**Scientist:** How does a binder grip a helical surface where leucine and isoleucine lie among charged side chains, so that covering the greasy patches also means satisfying their polar neighbours? Our target is a core-binding (CB) domain-containing protein from Bacillaceae, and the binder is a nanobody.

Target sequence: MNFHHAIDEFLLYLQVEKNYAANTLTGYAYDLKSLEQFLLAHNRPLDVSQLQTSTIRRFIQDQVLQHKISPKTVHRRISCLHSFSNFCLHEKLIETVYIHPSTLIINAFII

Starting nanobody: QVQLQESGGGLVQPGGSLRLSCAASGTTVSSNSMGWYRQAPGKERELVASIYRVGVTYYAESVEGRFTISRDNVKNTLYLQMNSLKPEDTAMYYCRDGYSSSWGQGTQVTVSS

Here is the predicted structure of the unmutated complex.
């Protein structure tokens, strides 16, 4: 499934089934679109197949090193990507969740 | 089949305004996520703005506060209102239907004195 379509389905799920407020949905949209911008900048497919460990690790490294995003913002984006990947798994859009928040959070702190 | 036709591009002076249109057929702009992208010569395509079914919008940092994405359900048309245009906004602009991954043909925007 293309990334834009998957995000739209995810935001609708969060609104309808989780009753998330507009501000929270906006925050999730910006977090997921930051990954889309990374994929575009690196000439990668805009598809949920990009929800893989190597790709997400490089995205987080880019956010920390090139964009100098705070640890709090990095943590929020990792949590968002994990929730989105779980949604994609439950909808059978991907076969495995490769995003493990504790591992990615440790790498973001360079521990 | 999804068909997207962009229009409204042109040559404009810095500080000027343009409104881009994307007429859609084979899809419904109000029932789908839609987006505007742009590509300058020698650069990668970049996301400019998106609108989702839940009404949430996204804007790239470089255009936030200057550009507005909207849609007209009656005309089945996506819009991009571009204000306070800068030379850096010069690019080919594309609309995209987020569901079918279809692209439009593009419309050229050129900002120069």
């Amino acid at each position: 499934m293309n990334f834009h379509h998957a995000i739209d389905e995810f935001l609708l799920y969060l609104q309808v089934e989780k009753n998330y407020a507009a501000n929270t949905l906006t925050g999730y949209a910006y977090d997921l679109k930051s990954l889309e911008q990374f994929l575009l900048a690196h000439n990668r497919p805009l598809d949920v197949s990009q929800l893989q460990t190597s790709t997400i690790r490089r995205f987080i490294q880019d956010q920390v090193l090139q964009h100098k995003i705070s640890p709090k913002t990095v943590h929020r984006r990792i949590s968002c990507l994990h929730s989105f990947s779980n949604f994609c798994l439950h909808e059978k859009l991907i076969e495995t969740v490769y995003i493990h928040p504790s591992t990615l959070i440790i790498n973001a702190f360079i521990i | 089949q999804v068909q997207l036709q962009e229009s409204g591009g042109g040559l404009v002076q810095p500080g000027g305004s343009l409104r881009l249109s994307c007429a859609a057929s084979g899809t419904t702009v109000s029932s789908n996520s839609m987006g505007w992208y742009r590509q300058a010569p020698g650069k990668e395509r970049e996301l400019v703005a998106s609108i989702y079914r839940v009404g949430v919008t996204y804007y790239a940092e470089s255009v936030e506060g200057r550009f507005t994405i909207s849609r007209d359900n009656v005309k089945n048309t996506l819009y991009l209102q571009m204000n306070s245009l800068k030379p850096e906004d010069t690019a080919m602009y594309y609309c995209r239907d987020g569901y079918s991954s279809s692209w439009g043909q593009g419309t050229q925007v050129t900002v120069s004195s």

**Colleague:** Every structure and binding effect here is computed, with nothing measured experimentally. Numbering runs sequentially along each chain, not by an antibody scheme.

**Scientist:** Suppose Tyr52→Thr is introduced into the binder's CDR2. What happens to binding?

**Colleague:** It is predicted to weaken greatly. Tyr52 lies against the target's His4, Ile7, Asp8, Leu11 and Lys33, and hydrogen-bonds to that lysine. With threonine, no reliable binding arrangement emerges, plausibly because it cannot span this patch.

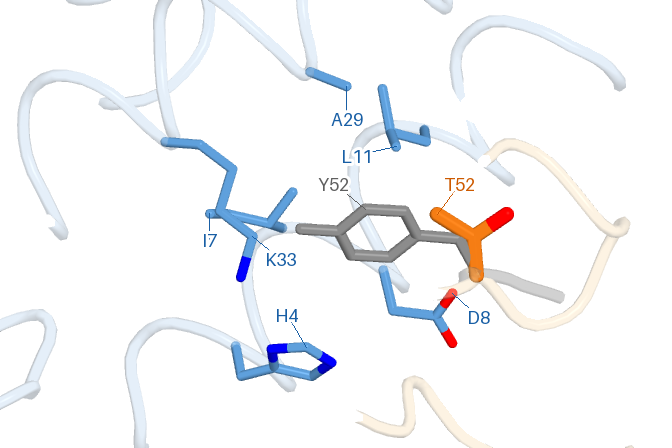
Tyr52→Thr on the starting pose near target His4, Ile7 and Lys33, with the old side chain gray, the new one orange and target residues blue. Only one of the repeated predictions is pictured each time, with dashes for its possible hydrogen bonds; the text goes by what most predictions agree on, which may be fewer bonds.

**Scientist:** How does Tyr52→Ser affect recognition of the target?

**Colleague:** Predicted recognition suffers badly. Serine keeps a hydroxyl, but presumably holds it too near the backbone to replace tyrosine's, and it has no ring to cover target Ile7 and Leu11. The binder's placement becomes uncertain.

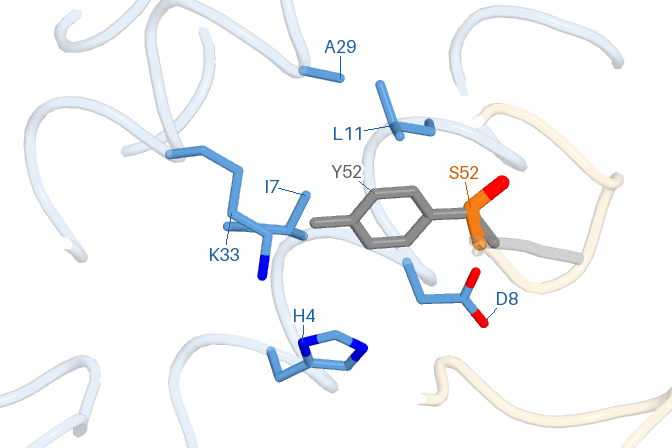
Tyr52→Ser on the starting pose, near target Ile7, Leu11 and Lys33.

**Scientist:** If Tyr52→Asn is the only difference, does binding stay the same?

**Colleague:** No, it is expected to fall sharply. An amide can form hydrogen bonds but offers little of the ring's broad packing surface, and no convincing complex appears.

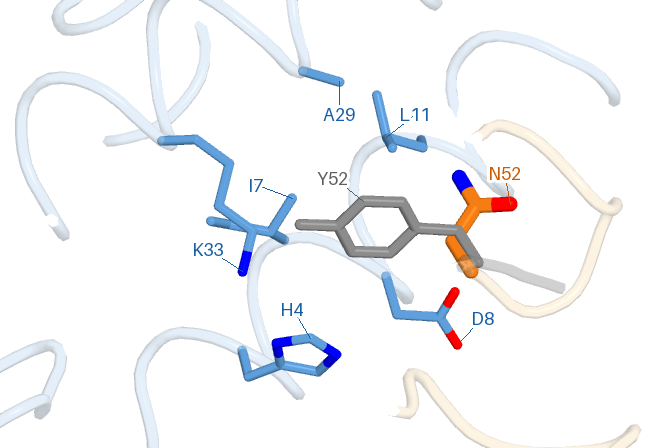
Tyr52→Asn on the starting pose, near target His4, Asp8 and Lys33.

**Scientist:** How does Tyr52→Gly compare with the starting design in affinity?

**Colleague:** It falls far short in the predictions. Glycine removes the whole side chain that reaches from target His4 to Lys33, and may loosen the loop too. There is no trustworthy pose to inspect.

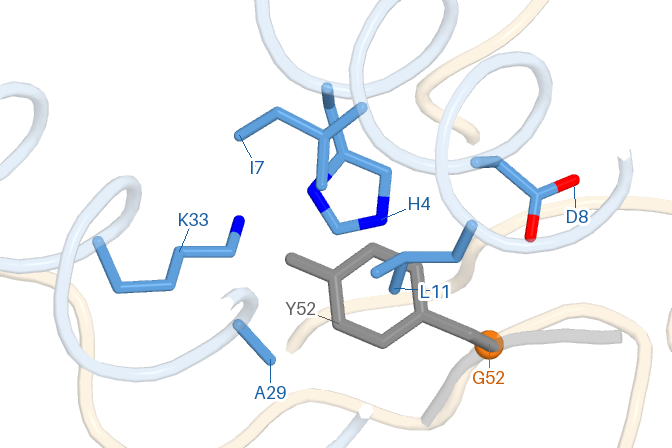
Tyr52→Gly on the starting pose, near target His4, Leu11 and Lys33.

**Scientist:** Suppose Tyr52→Asp/Tyr59→Gly, both in CDR2, go in together. What happens?

**Colleague:** Modelled binding weakens. The binder sits differently, with Asp52 forming a salt bridge to target Arg58 in place of the ring's contacts. Tyr59's backbone hydrogen bond to target Tyr30 goes, and Gly59 finds no stable partner. The two effects cannot be separated, and the starting design stays.

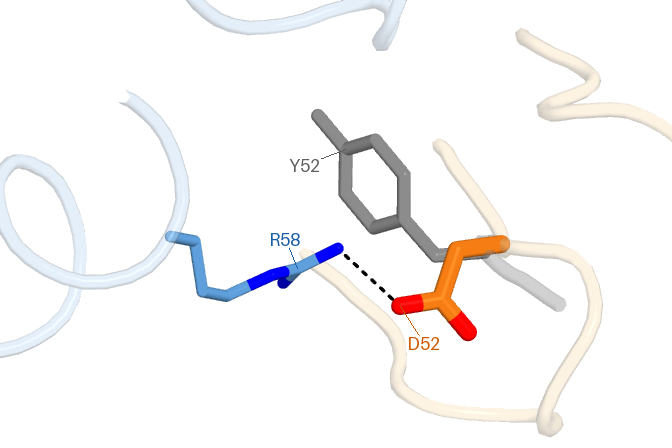
Tyr52→Asp near target Arg58, with the old binder overlaid on the new pose.

**Scientist:** Can you help me understand what Tyr58→Asn, in CDR2, does to recognition?

**Colleague:** Predicted recognition improves. Tyr58 rests against target Tyr30 and Lys33, whereas Asn58 meets Lys33 and Glu36 in a shifted pose. Binder Ser33 trades packing against target Asp8 for side-chain and backbone hydrogen bonds to it. Binder Ser50 gains a hydrogen bond to Glu36, while framework Tyr37 loses its own, along with its contact with target Leu40. The smaller residue may let the binder settle into a better polar fit. This becomes the best design so far, and the next substitution builds on it.

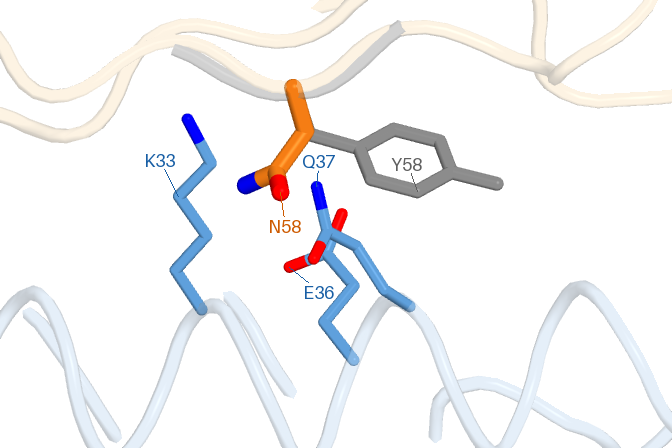
Tyr58→Asn near target Lys33, Glu36 and Gln37, with the old binder overlaid on the new pose.

**Scientist:** If Thr57→Ser, next door, is the only difference from that design, does binding stay the same?

**Colleague:** Yes, it is predicted to stay about the same. Either residue hydrogen-bonds to target Lys33 through its own backbone, so threonine's methyl seems dispensable. Binder Asn58 gains a hydrogen bond to the Lys33 backbone without evident benefit, and Thr57 is kept.

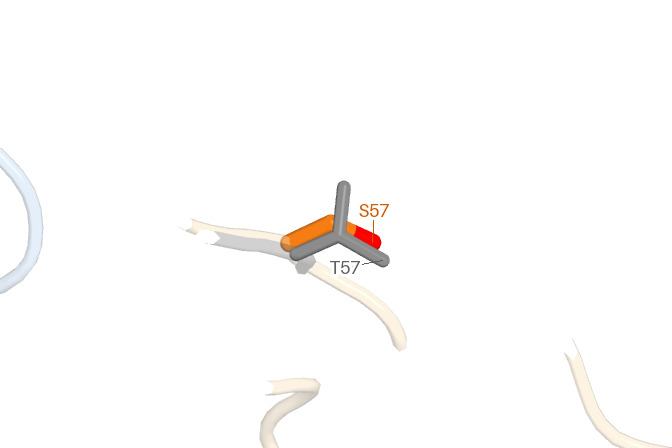
Thr57→Ser, with no target residue near enough to draw.

**Scientist:** How does Val56→Trp, also in CDR2, compare with the best design so far?

**Colleague:** Its computed affinity falls far short. Valine nestles against target Ala29, Tyr30 and Lys33, while the tryptophan variant cannot be placed reliably. The indole is probably too large to sit so near the helix.

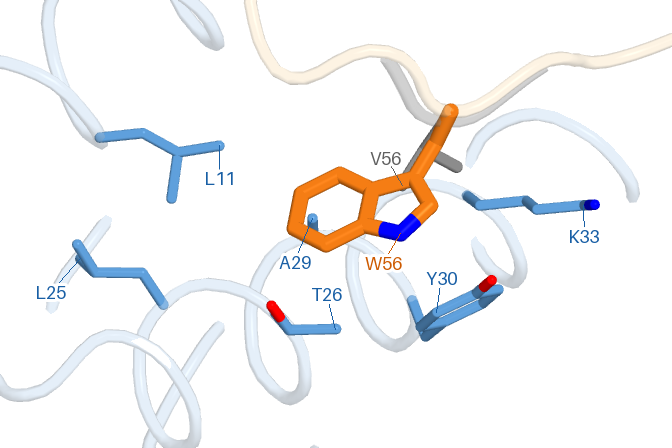
Val56→Trp on the earlier pose, near target Ala29, Tyr30 and Lys33.

**Scientist:** Suppose CDR3 receives Gly98→Trp. What happens to binding?

**Colleague:** It is expected to weaken. Glycine only grazes target Asn2, His4 and His5, whereas tryptophan packs against Asn2 and His4. That added contact does not explain the decline.

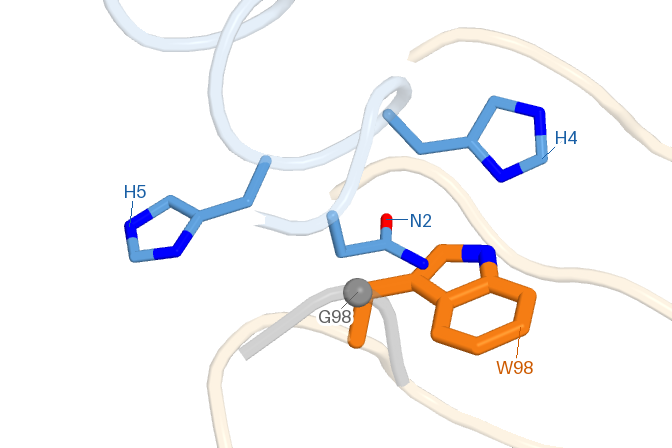
Gly98→Trp beside target Asn2, His4 and His5.

**Scientist:** What is the effect of Tyr52→Phe/Asn58→Leu on recognition?

**Colleague:** Modelled recognition suffers. In the best design so far, Tyr52 touches target His4, Ile7, Lys33 and Glu36, and hydrogen-bonds to Glu36. Phe52 keeps the first three and adds Asp8 and Leu11, while Leu58 leaves Glu36 for Ala29 and Tyr30, retaining Lys33. As the pose shifts, binder Ser33 switches a hydrogen bond from Asp8 to His4, and binder Tyr37 replaces Ser50 as a partner for Glu36. The new packing may not repay the altered polar contacts.

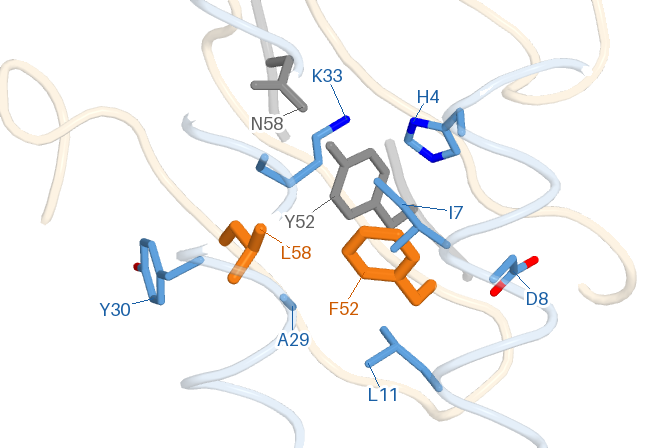
Tyr52→Phe/Asn58→Leu among target Ile7, Leu11, Tyr30 and Lys33.

**Scientist:** With only Ser33→Asp/Asn58→Asp changed, in CDR1 and CDR2, does binding hold steady?

**Colleague:** No, it is predicted to drop steeply. Binder Ser33 hydrogen-bonds to target Asp8, and Asn58 lies against target Glu36, so each substitution puts an acid beside an acid. Repulsion could explain why no dependable pose emerges, though neither change is isolated.

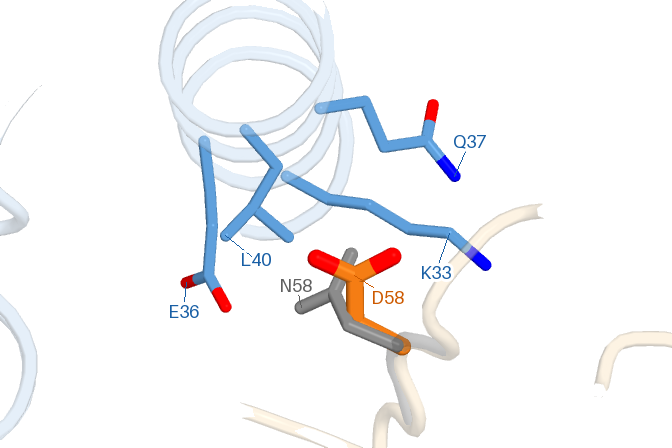
Asn58→Asp on the earlier pose, near target Lys33, Glu36 and Gln37.

**Scientist:** How does Ser50→Tyr, in CDR2, compare in affinity?

**Colleague:** It is computed to fall short of the best design so far. Serine's hydrogen bond to target Glu36 gives way to a ring against target His4. The pose shifts, parting binder Ser33, Tyr52 and Val56 from target His4, Lys33 and Tyr30, respectively. The added bulk seems to displace its neighbours.

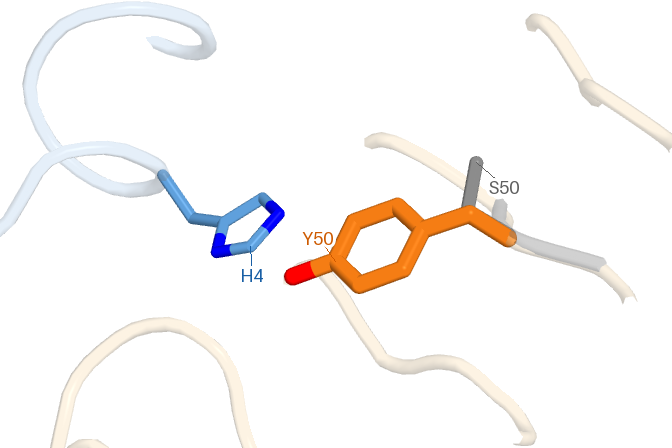
Ser50→Tyr near target His4, with the old binder overlaid on the new pose.

**Scientist:** Suppose the binder carries Tyr52→Arg/Tyr99→Lys. What happens then?

**Colleague:** Predicted binding weakens severely. Tyr52 hydrogen-bonds to target Glu36, while Tyr99, in CDR3, lies against target His5 and Glu9 and hydrogen-bonds to the latter. Positive charges might seem to suit those acids, yet no credible complex results. Flexible chains may be poor substitutes for the rings.

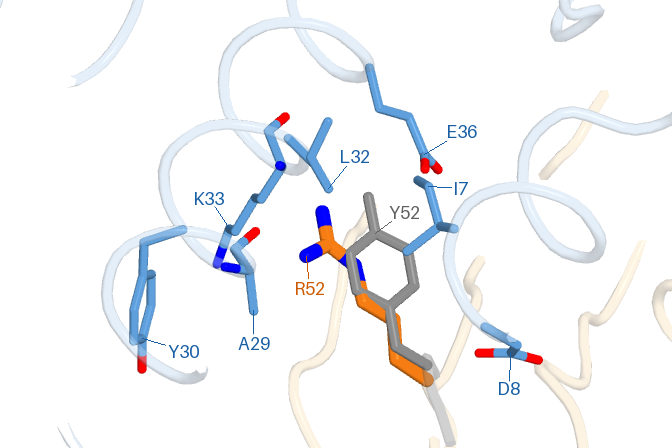
Tyr52→Arg on the earlier pose, near target Asp8, Lys33 and Glu36.

**Scientist:** How well does the binder recognise the target with Asn32→Asp/Tyr52→Ser?

**Colleague:** Recognition is expected to suffer greatly. Asn32, in CDR1, only brushes target Asp8, where another acid could be unwelcome, and Ser52 again lacks the ring. The pose is unresolved. Ser52 alone is very damaging in the starting design, so it may suffice here.

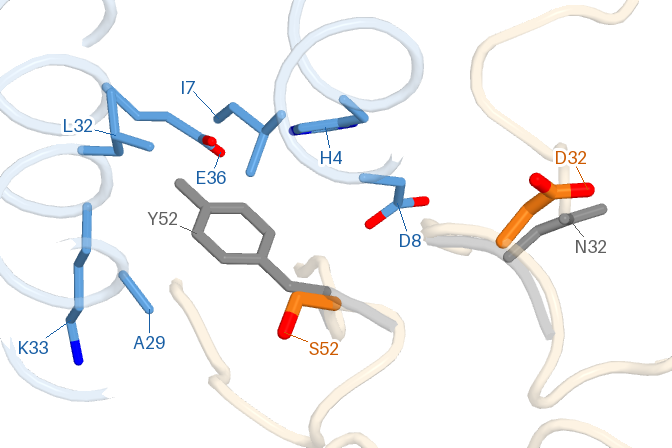
Asn32→Asp/Tyr52→Ser on the earlier pose, near target Ile7, Asp8 and Glu36.

**Scientist:** If Ser50→His/Tyr52→Arg is the only difference, is binding unchanged?

**Colleague:** No, computed binding decreases sharply. Both original residues hydrogen-bond to target Glu36, and their replacements leave the binder without a clear placement. Crowding at position 50 and loss of the ring at 52 are both plausible causes.

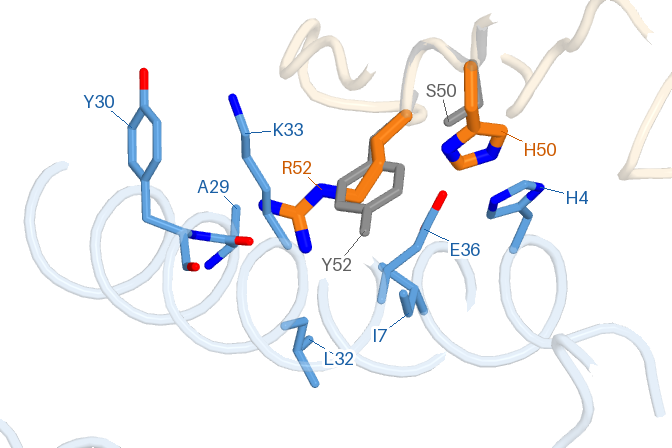
Ser50→His/Tyr52→Arg on the earlier pose, near target His4, Lys33 and Glu36.

**Scientist:** Where does Ser33→Arg/Asn58→Tyr stand against the best design so far?

**Colleague:** Far below it in predicted affinity. Restoring Tyr58 reverses the earlier helpful step, and arginine may not fit where binder Ser33 touches target His4 and bonds to Asp8, despite its complementary charge. Without a reliable pose, that remains an inference.

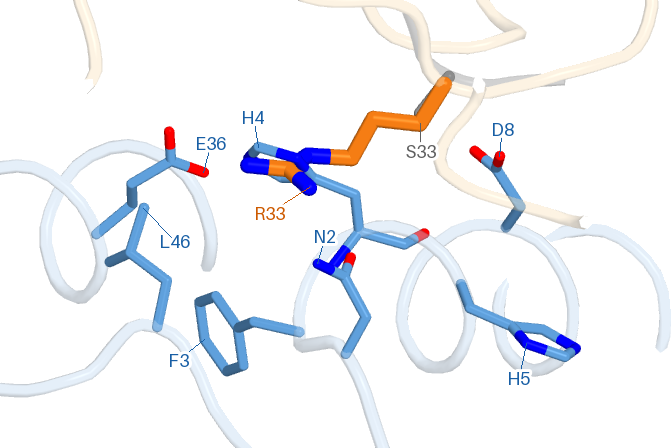
Ser33→Arg on the earlier pose, near target His4, His5 and Asp8.

**Scientist:** Suppose Tyr52→Phe goes in alone. What happens to binding?

**Colleague:** It is predicted to weaken greatly. The ring still meets target His4, Ile7, Lys33 and Glu36 and adds Leu32, while binder Asn58 gains a hydrogen bond to the Lys33 backbone. But the hydroxyl's bond to Glu36 is gone, perhaps leaving that acid poorly satisfied beside a nonpolar ring. The milder loss alongside Leu58 may reflect that variant's shifted pose, where Phe52 is off Glu36.

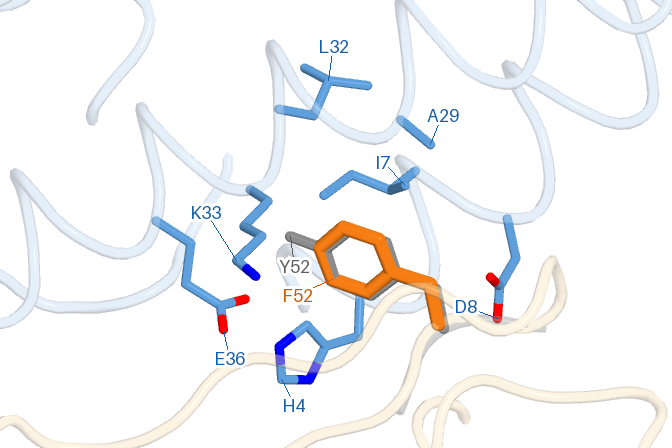
Tyr52→Phe among target Ile7, Leu32, Lys33 and Glu36.

**Scientist:** What does Ser31→Met/Gly98→Lys, in CDR1 and CDR3, do to recognition?

**Colleague:** Predicted recognition improves. Ser31 has no lasting contact and Met31 only skims target Asp8, while Lys98 rests against target His4, which glycine merely grazes. The pose shifts: binder Arg53 gains a salt bridge to target Glu9, framework Leu47 meets target Lys33, and Tyr52 exchanges His4 for Leu11. Binder Ser33 also leaves His4, and Ser50 loses its bond to Glu36. The benefit may come from this resettling, but neither substitution can be credited alone. Both are kept.

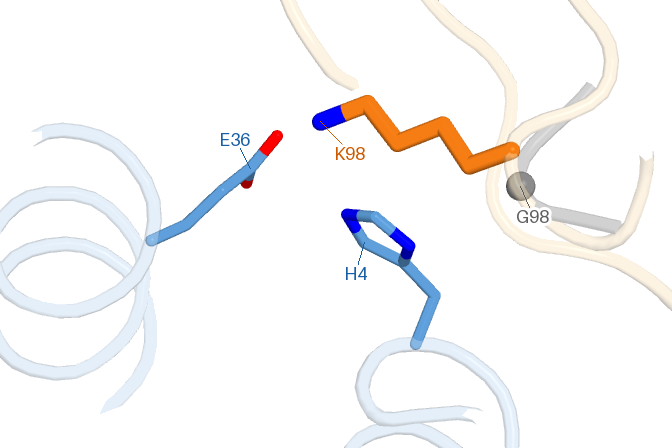
Gly98→Lys near target His4 and Glu36, with the old binder overlaid on the new pose.

**Scientist:** Which design is best overall?

**Colleague:** The one carrying Ser31→Met/Tyr58→Asn/Gly98→Lys. It is predicted to bind far better than the start, with a confidently modelled interface.

Final sequence: QVQLQESGGGLVQPGGSLRLSCAASGTTVSMNSMGWYRQAPGKERELVASIYRVGVTNYAESVEGRFTISRDNVKNTLYLQMNSLKPEDTAMYYCRDKYSSSWGQGTQVTVSS

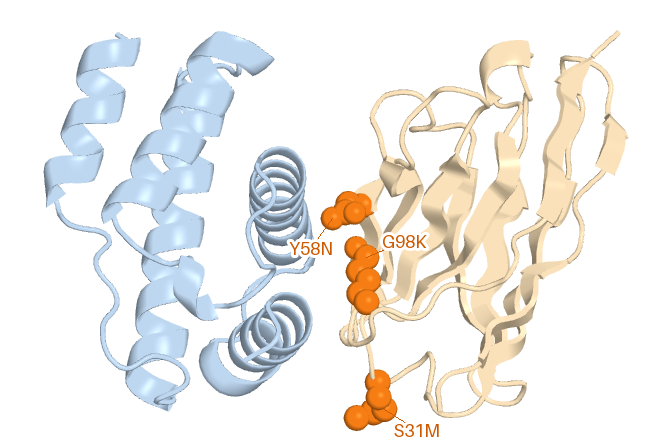
The whole final complex, with the target pale blue, the binder pale orange, and Met31, Asn58 and Lys98 as orange spheres.

**Scientist:** So what does this target want from a binder?

**Colleague:** The predictions favor an interface centred on CDR2, with tyrosine at 52. Every variant replacing it fares worse. Its ring ends up against target Ile7, Leu11 and Ala29, and its hydroxyl seems important in the preceding pose, though it shows no hydrogen bond in the final one. Compact Val56 covers target Leu25, and Val54, never varied, covers Leu11, Leu12 and Gln15. At 58, a small neutral amide is favored, bonding to the target's Ala29 backbone and lying against Tyr30 and Lys33, which binder Tyr59 holds through its backbone.

Around that core, binder Ser33 and Tyr99 hydrogen-bond to target Asp8, Arg53 pairs with target Glu9, and Met31 and Lys98 are favored as a pair. The predictions argue against large aromatics at 50, 56 and 98 and, less certainly because those substitutions come in pairs, against acids facing target Asp8 or Glu36.